# A minibinder against a Morganellaceae HTH luxR-type domain-containing protein

The starting design is a 65-residue minibinder that lays its second helix across a mostly helical patch of an HTH luxR-type domain-containing protein from Morganellaceae.

Target sequence: MRILVIDECYYTRLGITEYLSSNKTLEFISVAYIEDAIDCLNDSKPTIILVNLTYYCNHSNYCLTLKKLLNISNQVKFYIYINASYPISDKPLLLKDNYYVMSKKIIIPTLNKLIKDSEQIEKMIKITNNLNSSIFTLKEQCIINSWMNETPNHVISKKMGISNSTVYSQKRHIAAKVFVKNRIELFFIYNIFKYLY

Starting binder sequence: SLLEKFEKKLKAQMKKNGIDLKYFDDMYVIFMAFIKQQPNKDEKGLKKALKNAIKKAKEFKKAAQ

The two are predicted to dock like this:
């Protein structure tokens, strides 16, 4: 198992590398920026990329370098985290296929589980439930796209041929699916999710 | 919970040691790493992990100067 860590904050890289160094059999690389990570990937073949995307979640601008990173291989598991307490979960949330999202607060417990599971997986046929998966249905994606572009409920309702109350309940359902409380928190998840198509 | 109590203690220790609170989430990662090294996750273990996290962060600050 080879881990690539991407986070511009040295304190975070210090905490992660302190943890990973306790296991003498792990190979890992840490870099500050996604550009440095892409330069590494041509020579290195990580199986896990642990990446802080907080900066890219704050902006609606589309970053082609990030798109390139996230599409480097379907054999790499991406554990994407943000500088926030949400999603409120003790486990990484599967967004789609091989892409997980989590709070920065659960990085160390998550790494601990990945290391333990890696040792067990070598002795078993791989069991996966993430192949061809997406947390949001096509209908939900349409609602999210309109919602994140500040389209009023009555316009969404008319566009999709559903009631205003259905739009409202779908918004609450979507937020609950990703363990967030409101539009602002969902915006961060949406800014990651849009790169995965 | 005991962890929530020590999250507040982490903020207090950061302030006492001149570590900007904007780094709280990052220091939390260091704190969790040292918690994992403790044989027990009780108050004694969390206190030691907190002490080690602050010590490690201060060592970096000195080396970076």
């Amino acid at each position: 198992m080879r881990i690539l860590v991407i986070d511009e904050c040295y304190y975070t890289r210090l905490g992660i590398t302190e943890y990973l160094s306790s296991n003498k059999t792990l190979e890992f690389i840490s870099v500050a920026y996604i550009e440095d990570a892409i330069d590494c990937l041509n020579d290195s073949k990580p199986t896990i990329i642990l990446v802080n995307l907080t900066y890219y979640c704050n902006h609606s601008n589309y970053c082609l370098t990030l798109k390139k990173l996230l599409n480097i291989s379907n054999q790499v598991k991406f554990y994407i985290y943000i500088n926030a307490s949400y999603p409120i979960s003790d486990k990484p949330l599967l967004l789609k296929d091989n892409y997980y999202v989590m709070s920065k607060k659960i990085i160390i417990p998550t790494l601990n589980k990945l290391i333990k599971d890696s040792e067990q997986i070598e002795k078993m046929i791989k069991i996966t439930n993430n192949l061809n998966s997406s947390i949001f249905t096509l209908k939900e994606q349409c609602i999210i796209n309109s919602w994140m572009n500040e389209t009023p409920n009555h316009v969404i309702s008319k566009k999709m041929g559903i009631s205003n109350s259905t739009v409202y309940s779908q918004k609450r359902h979507i937020a609950a699916k990703v363990f967030v409380k409101n539009r602002i928190e969902l915006f961060f998840i949406y800014n990651i999710f849009k790169y995965l198509y | 919970s005991l962890l929530e109590k020590f999250e507040k203690k982490l903020k207090a220790q950061m302030k006492k040691n001149g570590i900007d609170l904007k780094y709280f989430d990052d220091m939390y990662v260091i704190f969790m790493a040292f918690i994992k090294q403790q044989p027990n996750k009780d108050e004694k273990g969390l206190k030691k992990a907190l002490k080690n996290a602050i010590k490690k962060a201060k060592e970096f600050k000195k080396a970076a100067q």

Along helix 2, binder Asp26 forms polar bonds with target Thr12 and Lys104, while binder Val29 and Ile30 cover target Gly15. A loop and helix 3 help enclose target Tyr11. All structures and binding outcomes here are computed predictions, not measurements. Each design is compared with the parent sequence, meaning the best design so far.

## Helix 2 and its flanks

Problem: What does p.Met27Ile do in binder helix 2?

Solution: Predicted binding is about unchanged, so the parent sequence stays. Either hydrophobic side chain rests against target Tyr11. The salt bridge from binder Lys56 to target Glu18 disappears without evident net cost.

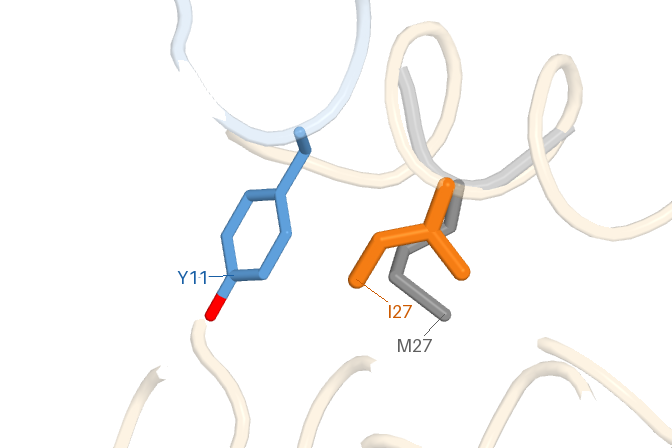
Binder p.Met27Ile beside target Tyr11, with the old side chain gray, the new one orange and the target blue. Throughout, dashed lines are the polar contacts of just the one model drawn; some don't hold up in repeat predictions, and the text doesn't count them.

Problem: How does p.Met27Val fare with p.Ala64Met in helix 3?

Solution: The pair is predicted to boost binding and enters the parent sequence. Binder Val27 still meets target Tyr11, and position 64 has no lasting target contact before or after. The contacts explain neither the gain nor which mutation supplies it.

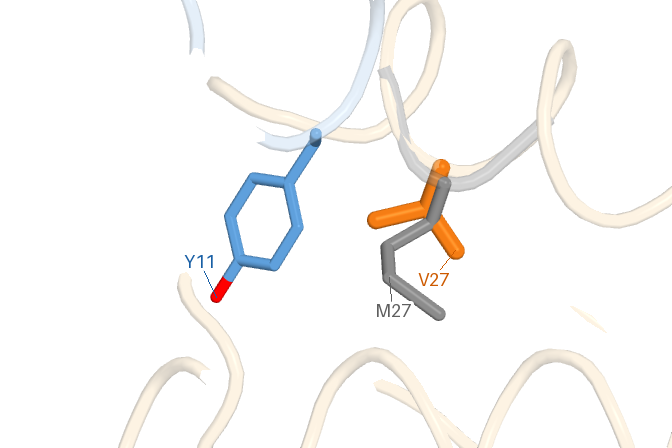
Binder p.Met27Val beside target Tyr11.

Problem: What follows from p.Lys36Glu, a charge reversal late in helix 2?

Solution: It is expected to help and is carried forward. Binder residue 36 stays against target Tyr19 and trades target Asn112 for Ile108. A negative charge may better suit a surface bearing target Lys104 and Lys105, although Glu36 forms no salt bridge.

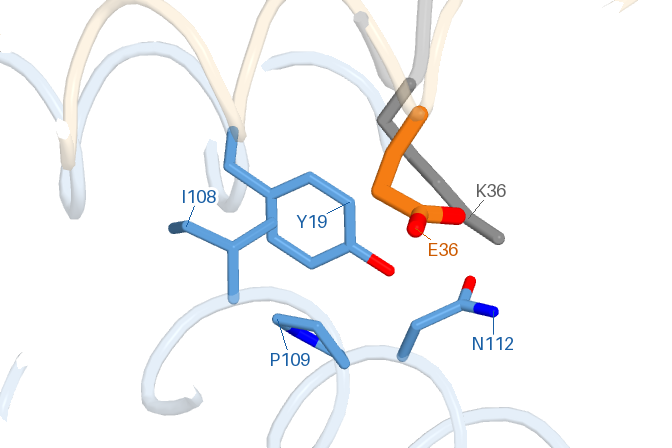
Binder p.Lys36Glu with target Tyr19, Ile108, Pro109 and Asn112.

Problem: What happens with p.Ile30Glu, midway along helix 2?

Solution: It is predicted to diminish binding sharply and is dropped. Binder Ile30 covers target Tyr11, Leu14 and Gly15, whereas the new design cannot be placed reliably. Burying a carboxylate against this nonpolar patch is probably costly.

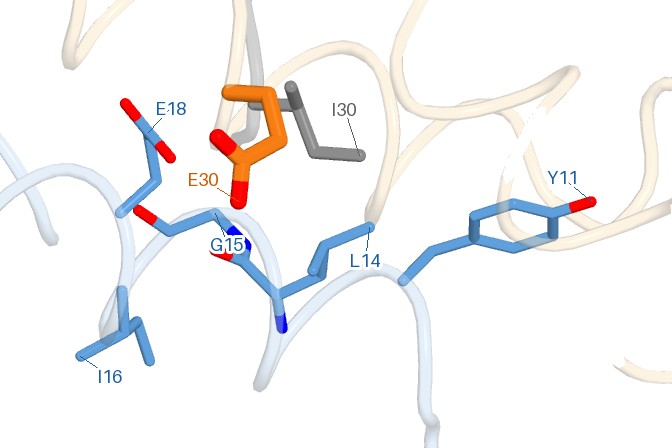
Binder p.Ile30Glu, overlaid on the parent's pose, with target Tyr11, Leu14 and Gly15.

Problem: How does p.Ile30Leu compare with the parent sequence?

Solution: Leucine is expected to hurt, so binder Ile30 stays. It reaches target Leu14 and Gly15 but misses Tyr11, and binder Ala33 loses target Tyr19. Since these isomers differ only in branching, shape seems to matter alongside hydrophobicity.

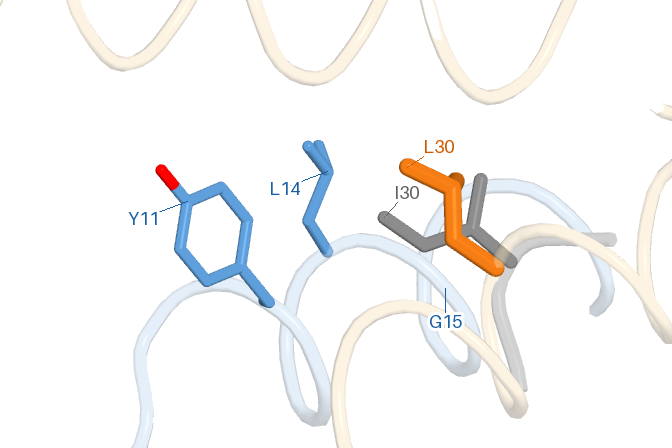
Binder p.Ile30Leu with target Tyr11, Leu14 and Gly15.

Problem: What comes of p.Glu7Asp in helix 1 with p.Tyr23Phe in the loop before helix 2?

Solution: Little difference in binding is expected, and neither is kept. Binder residue 7 loses a glancing contact with target Lys105. Binder Phe23 retains target Tyr11 and adds Cys9, suggesting that the ring can serve without its hydroxyl.

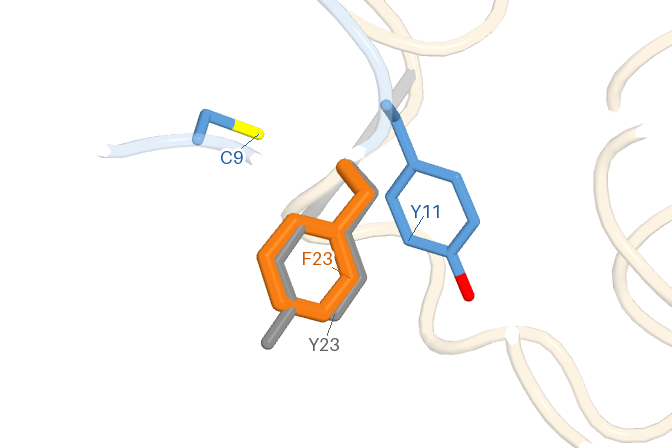
Binder p.Tyr23Phe with target Cys9 and Tyr11.

Problem: What if p.Tyr23Phe comes with p.Ala33Val in helix 2?

Solution: This design is predicted to diminish binding greatly and is set aside. Binder Phe23 again meets target Cys9 and Tyr11. Binder Val33 keeps alanine's contacts with target Tyr19 and Ile108 but loses Gly15, and binder Val27, Val29 and Ile30 also shed contacts. Valine's bulk may wedge the helices apart, though it is not tested alone.

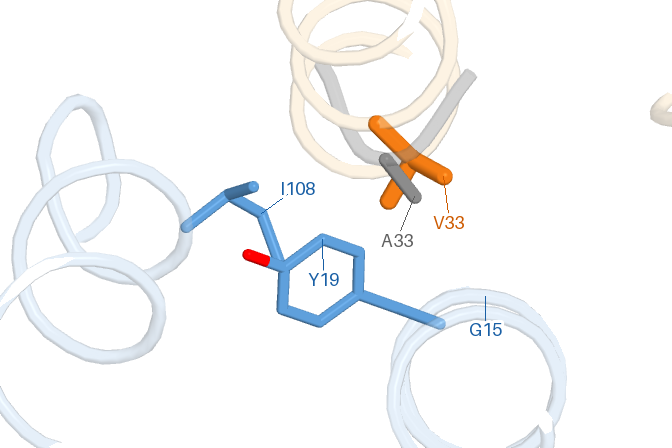
Binder p.Ala33Val with target Gly15, Tyr19 and Ile108.

Problem: What is the effect of p.Asp26Ile, early in helix 2?

Solution: It is expected to hurt badly, and the parent sequence stands. Binder Asp26 lies against target Cys9 and Tyr11, hydrogen-bonds to Thr12 and forms a salt bridge with Lys104. Isoleucine can make neither polar bond, which may explain why no dependable binding arrangement emerges.

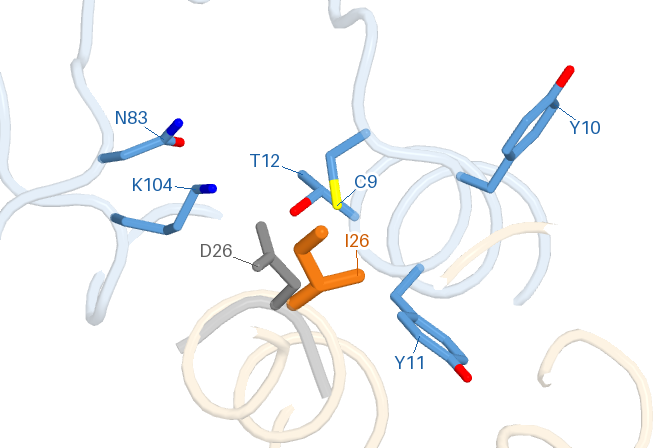
Binder p.Asp26Ile, overlaid on the parent's pose, with target Cys9, Tyr11, Thr12 and Lys104.

## Helices 2 and 3 along the target's first helix

Problem: What does p.Lys56Met do in helix 3?

Solution: Methionine is predicted to boost binding and joins the parent sequence. Binder Lys56 touches target Leu14 and forms a salt bridge with Glu18, while Met56 lies against both. Nonpolar packing may be worth more here than a charge pair that competes with water.

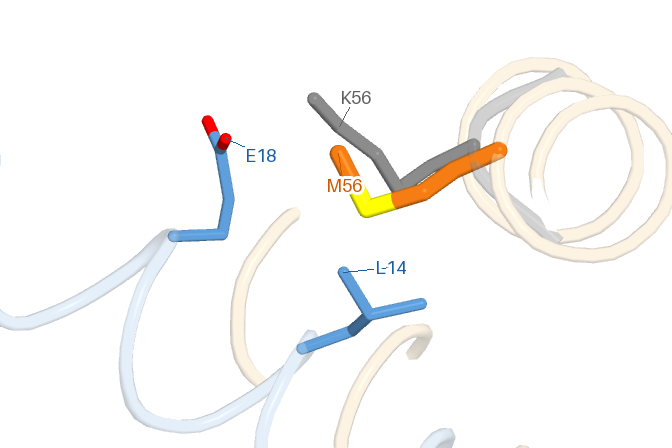
Binder p.Lys56Met with target Leu14 and Glu18.

Problem: How do p.Asp25Glu and p.Phe34Ser fare together in helix 2?

Solution: They are expected to hurt severely and are discarded. Binder Asp25 only grazes target Asn83 and Lys104, whereas Glu25 reaches target Ala84 and hydrogen-bonds to Ser85. Binder Ser34 loses the phenyl ring's contact with target Glu18, and binder Gln37 loses its hydrogen bond to that residue. These losses may outweigh the gains, but the mutations' effects cannot be separated.

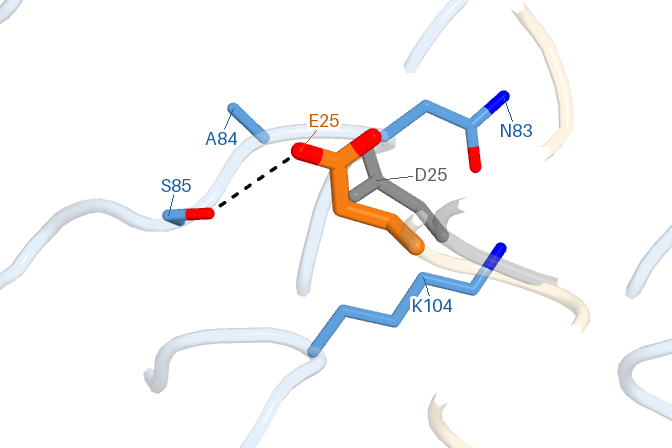
Binder p.Asp25Glu with target Asn83, Ala84, Ser85 and Lys104.

Problem: What about p.Val29Glu in helix 2 with p.Ala57Pro in helix 3?

Solution: The combination is predicted to diminish binding steeply and is not kept. In the parent, binder Val29 meets target Gly15, Lys104 and Ile108, and binder Ala57 meets target Tyr11. The new design's placement is uncertain. A buried charge, a proline-distorted helix or both could be responsible.

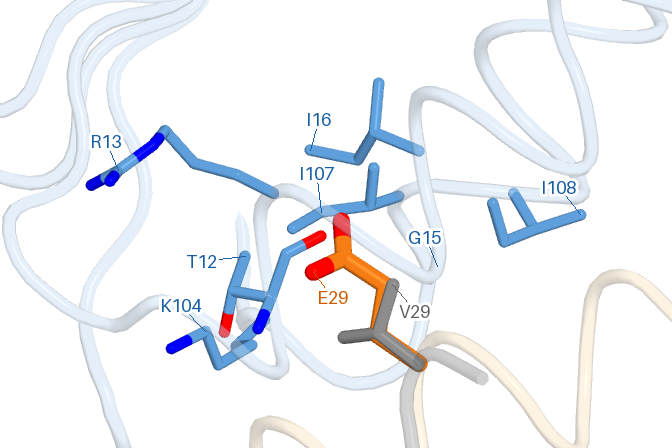
Binder p.Val29Glu, overlaid on the parent's pose, with target Gly15, Lys104 and Ile108.

## The target's Lys105 rim and Tyr11 patch

Problem: What results from p.Tyr28Arg in helix 2?

Solution: Arginine is expected to help, and this design becomes the parent sequence. Like tyrosine, binder Arg28 rests against target Lys105, but it also hydrogen-bonds to that residue's backbone. The bond plausibly outweighs any repulsion between their positive charges.

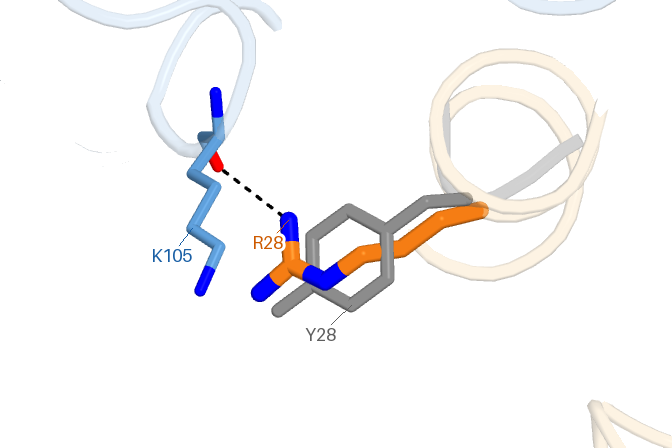
Binder p.Tyr28Arg beside target Lys105.

Problem: How does a design with p.Ile30Val and p.Met56Val fare?

Solution: It is predicted to diminish binding greatly, so the parent sequence remains. Binder Val30 keeps target Gly15 but loses Tyr11 and Leu14, while binder Val56 keeps target Leu14 but loses Glu18. The shorter side chains probably leave this patch underfilled.

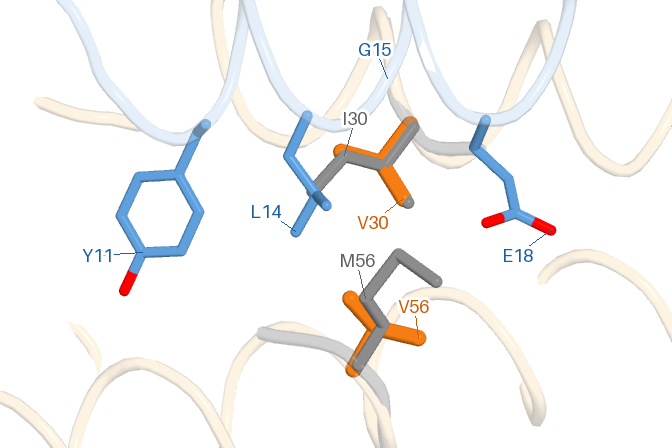
Binder p.Ile30Val and p.Met56Val with target Tyr11, Leu14, Gly15 and Glu18.

Problem: What do p.Asp25Ser and p.Met32Arg do in helix 2?

Solution: Together they are expected to hurt, and neither is retained. Binder residue 25 brushes target Lys104 either way. Binder Arg32 keeps methionine's contact with target Ile108, loses Pro109 and bonds to the Lys105 backbone, while binder Arg28 loses its own bond there. The arginines may compete and crowd positive charge, though a role for Ser25 is not excluded.

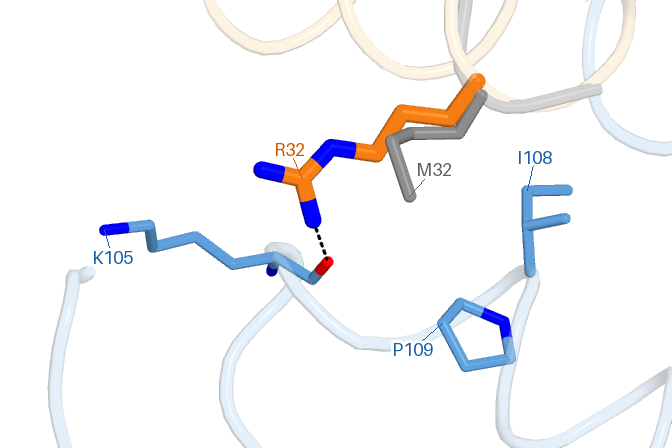
Binder p.Met32Arg with target Lys105, Ile108 and Pro109.

Problem: What follows from p.Ile19Gln in the loop after helix 1?

Solution: Glutamine is predicted to diminish binding sharply and is rejected. Binder Ile19 only skims target Tyr11, yet the new design has no reliable placement. So slight a contact does not explain this. Isoleucine may instead support the binder's own fold.

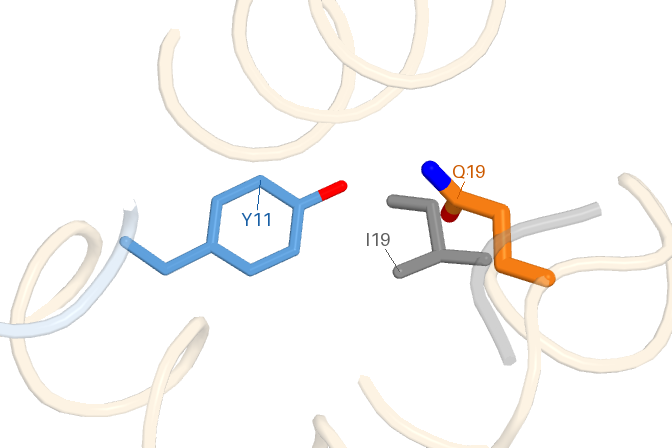
Binder p.Ile19Gln near target Tyr11.

Problem: What does p.Ile30Val do alone?

Solution: It is expected to hurt and is not adopted. Like leucine, binder Val30 retains target Leu14 and Gly15 but loses Tyr11, which may account for the cost. The setback is milder than with p.Met56Val included, suggesting that mutation adds harm.

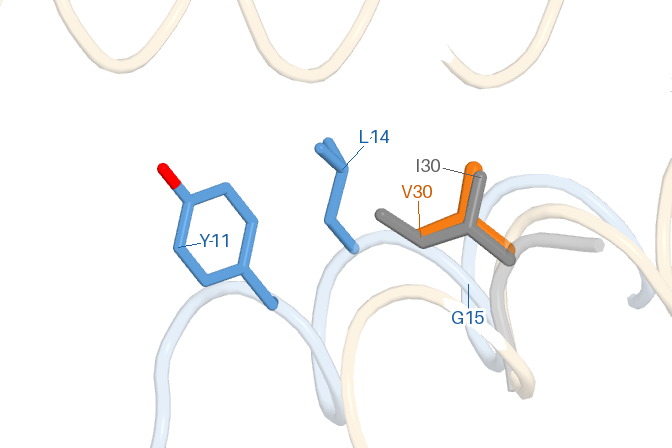
Binder p.Ile30Val with target Tyr11, Leu14 and Gly15.

## The whole interface

The best design carries p.Met27Val, p.Tyr28Arg, p.Lys36Glu, p.Lys56Met and p.Ala64Met, which together are predicted to boost binding greatly over the start.

Final binder sequence: SLLEKFEKKLKAQMKKNGIDLKYFDDVRVIFMAFIEQQPNKDEKGLKKALKNAIKMAKEFKKAMQ

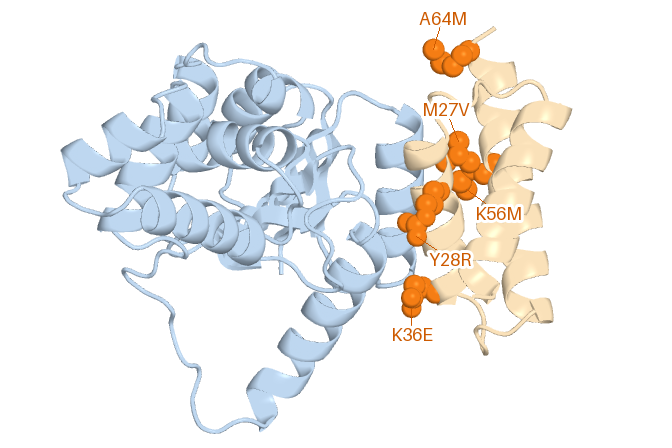
The final complex, with the target pale blue, the binder pale orange and side chains that differ from the start as orange spheres.

The predictions favor a binder whose helix 2 fits closely over target Gly15. Binder position 30 does best with isoleucine, which also reaches target Tyr11 and Leu14, and position 26 with aspartate, which bonds to target Thr12 and Lys104. Paired mutations suggest, less firmly, keeping the binder's nonpolar Val29 and Met32, small Ala33 and Ala57, and aromatic Phe34.

Around this center, the predictions favor binder Arg28 at the backbone of target Lys105, binder Glu36 beside target Tyr19 and Ile108, and binder Met56 across target Leu14 and Glu18. Binder Val27 and Met64 are supported only as a pair.

On the binder, the predictions argue against an acidic or reshaped side chain at 30, a nonpolar one at 26 and a polar one at 19. Charge at 29, a competing arginine at 32, bulk at 33, a small side chain at 34 and proline at 57 are probably also best avoided.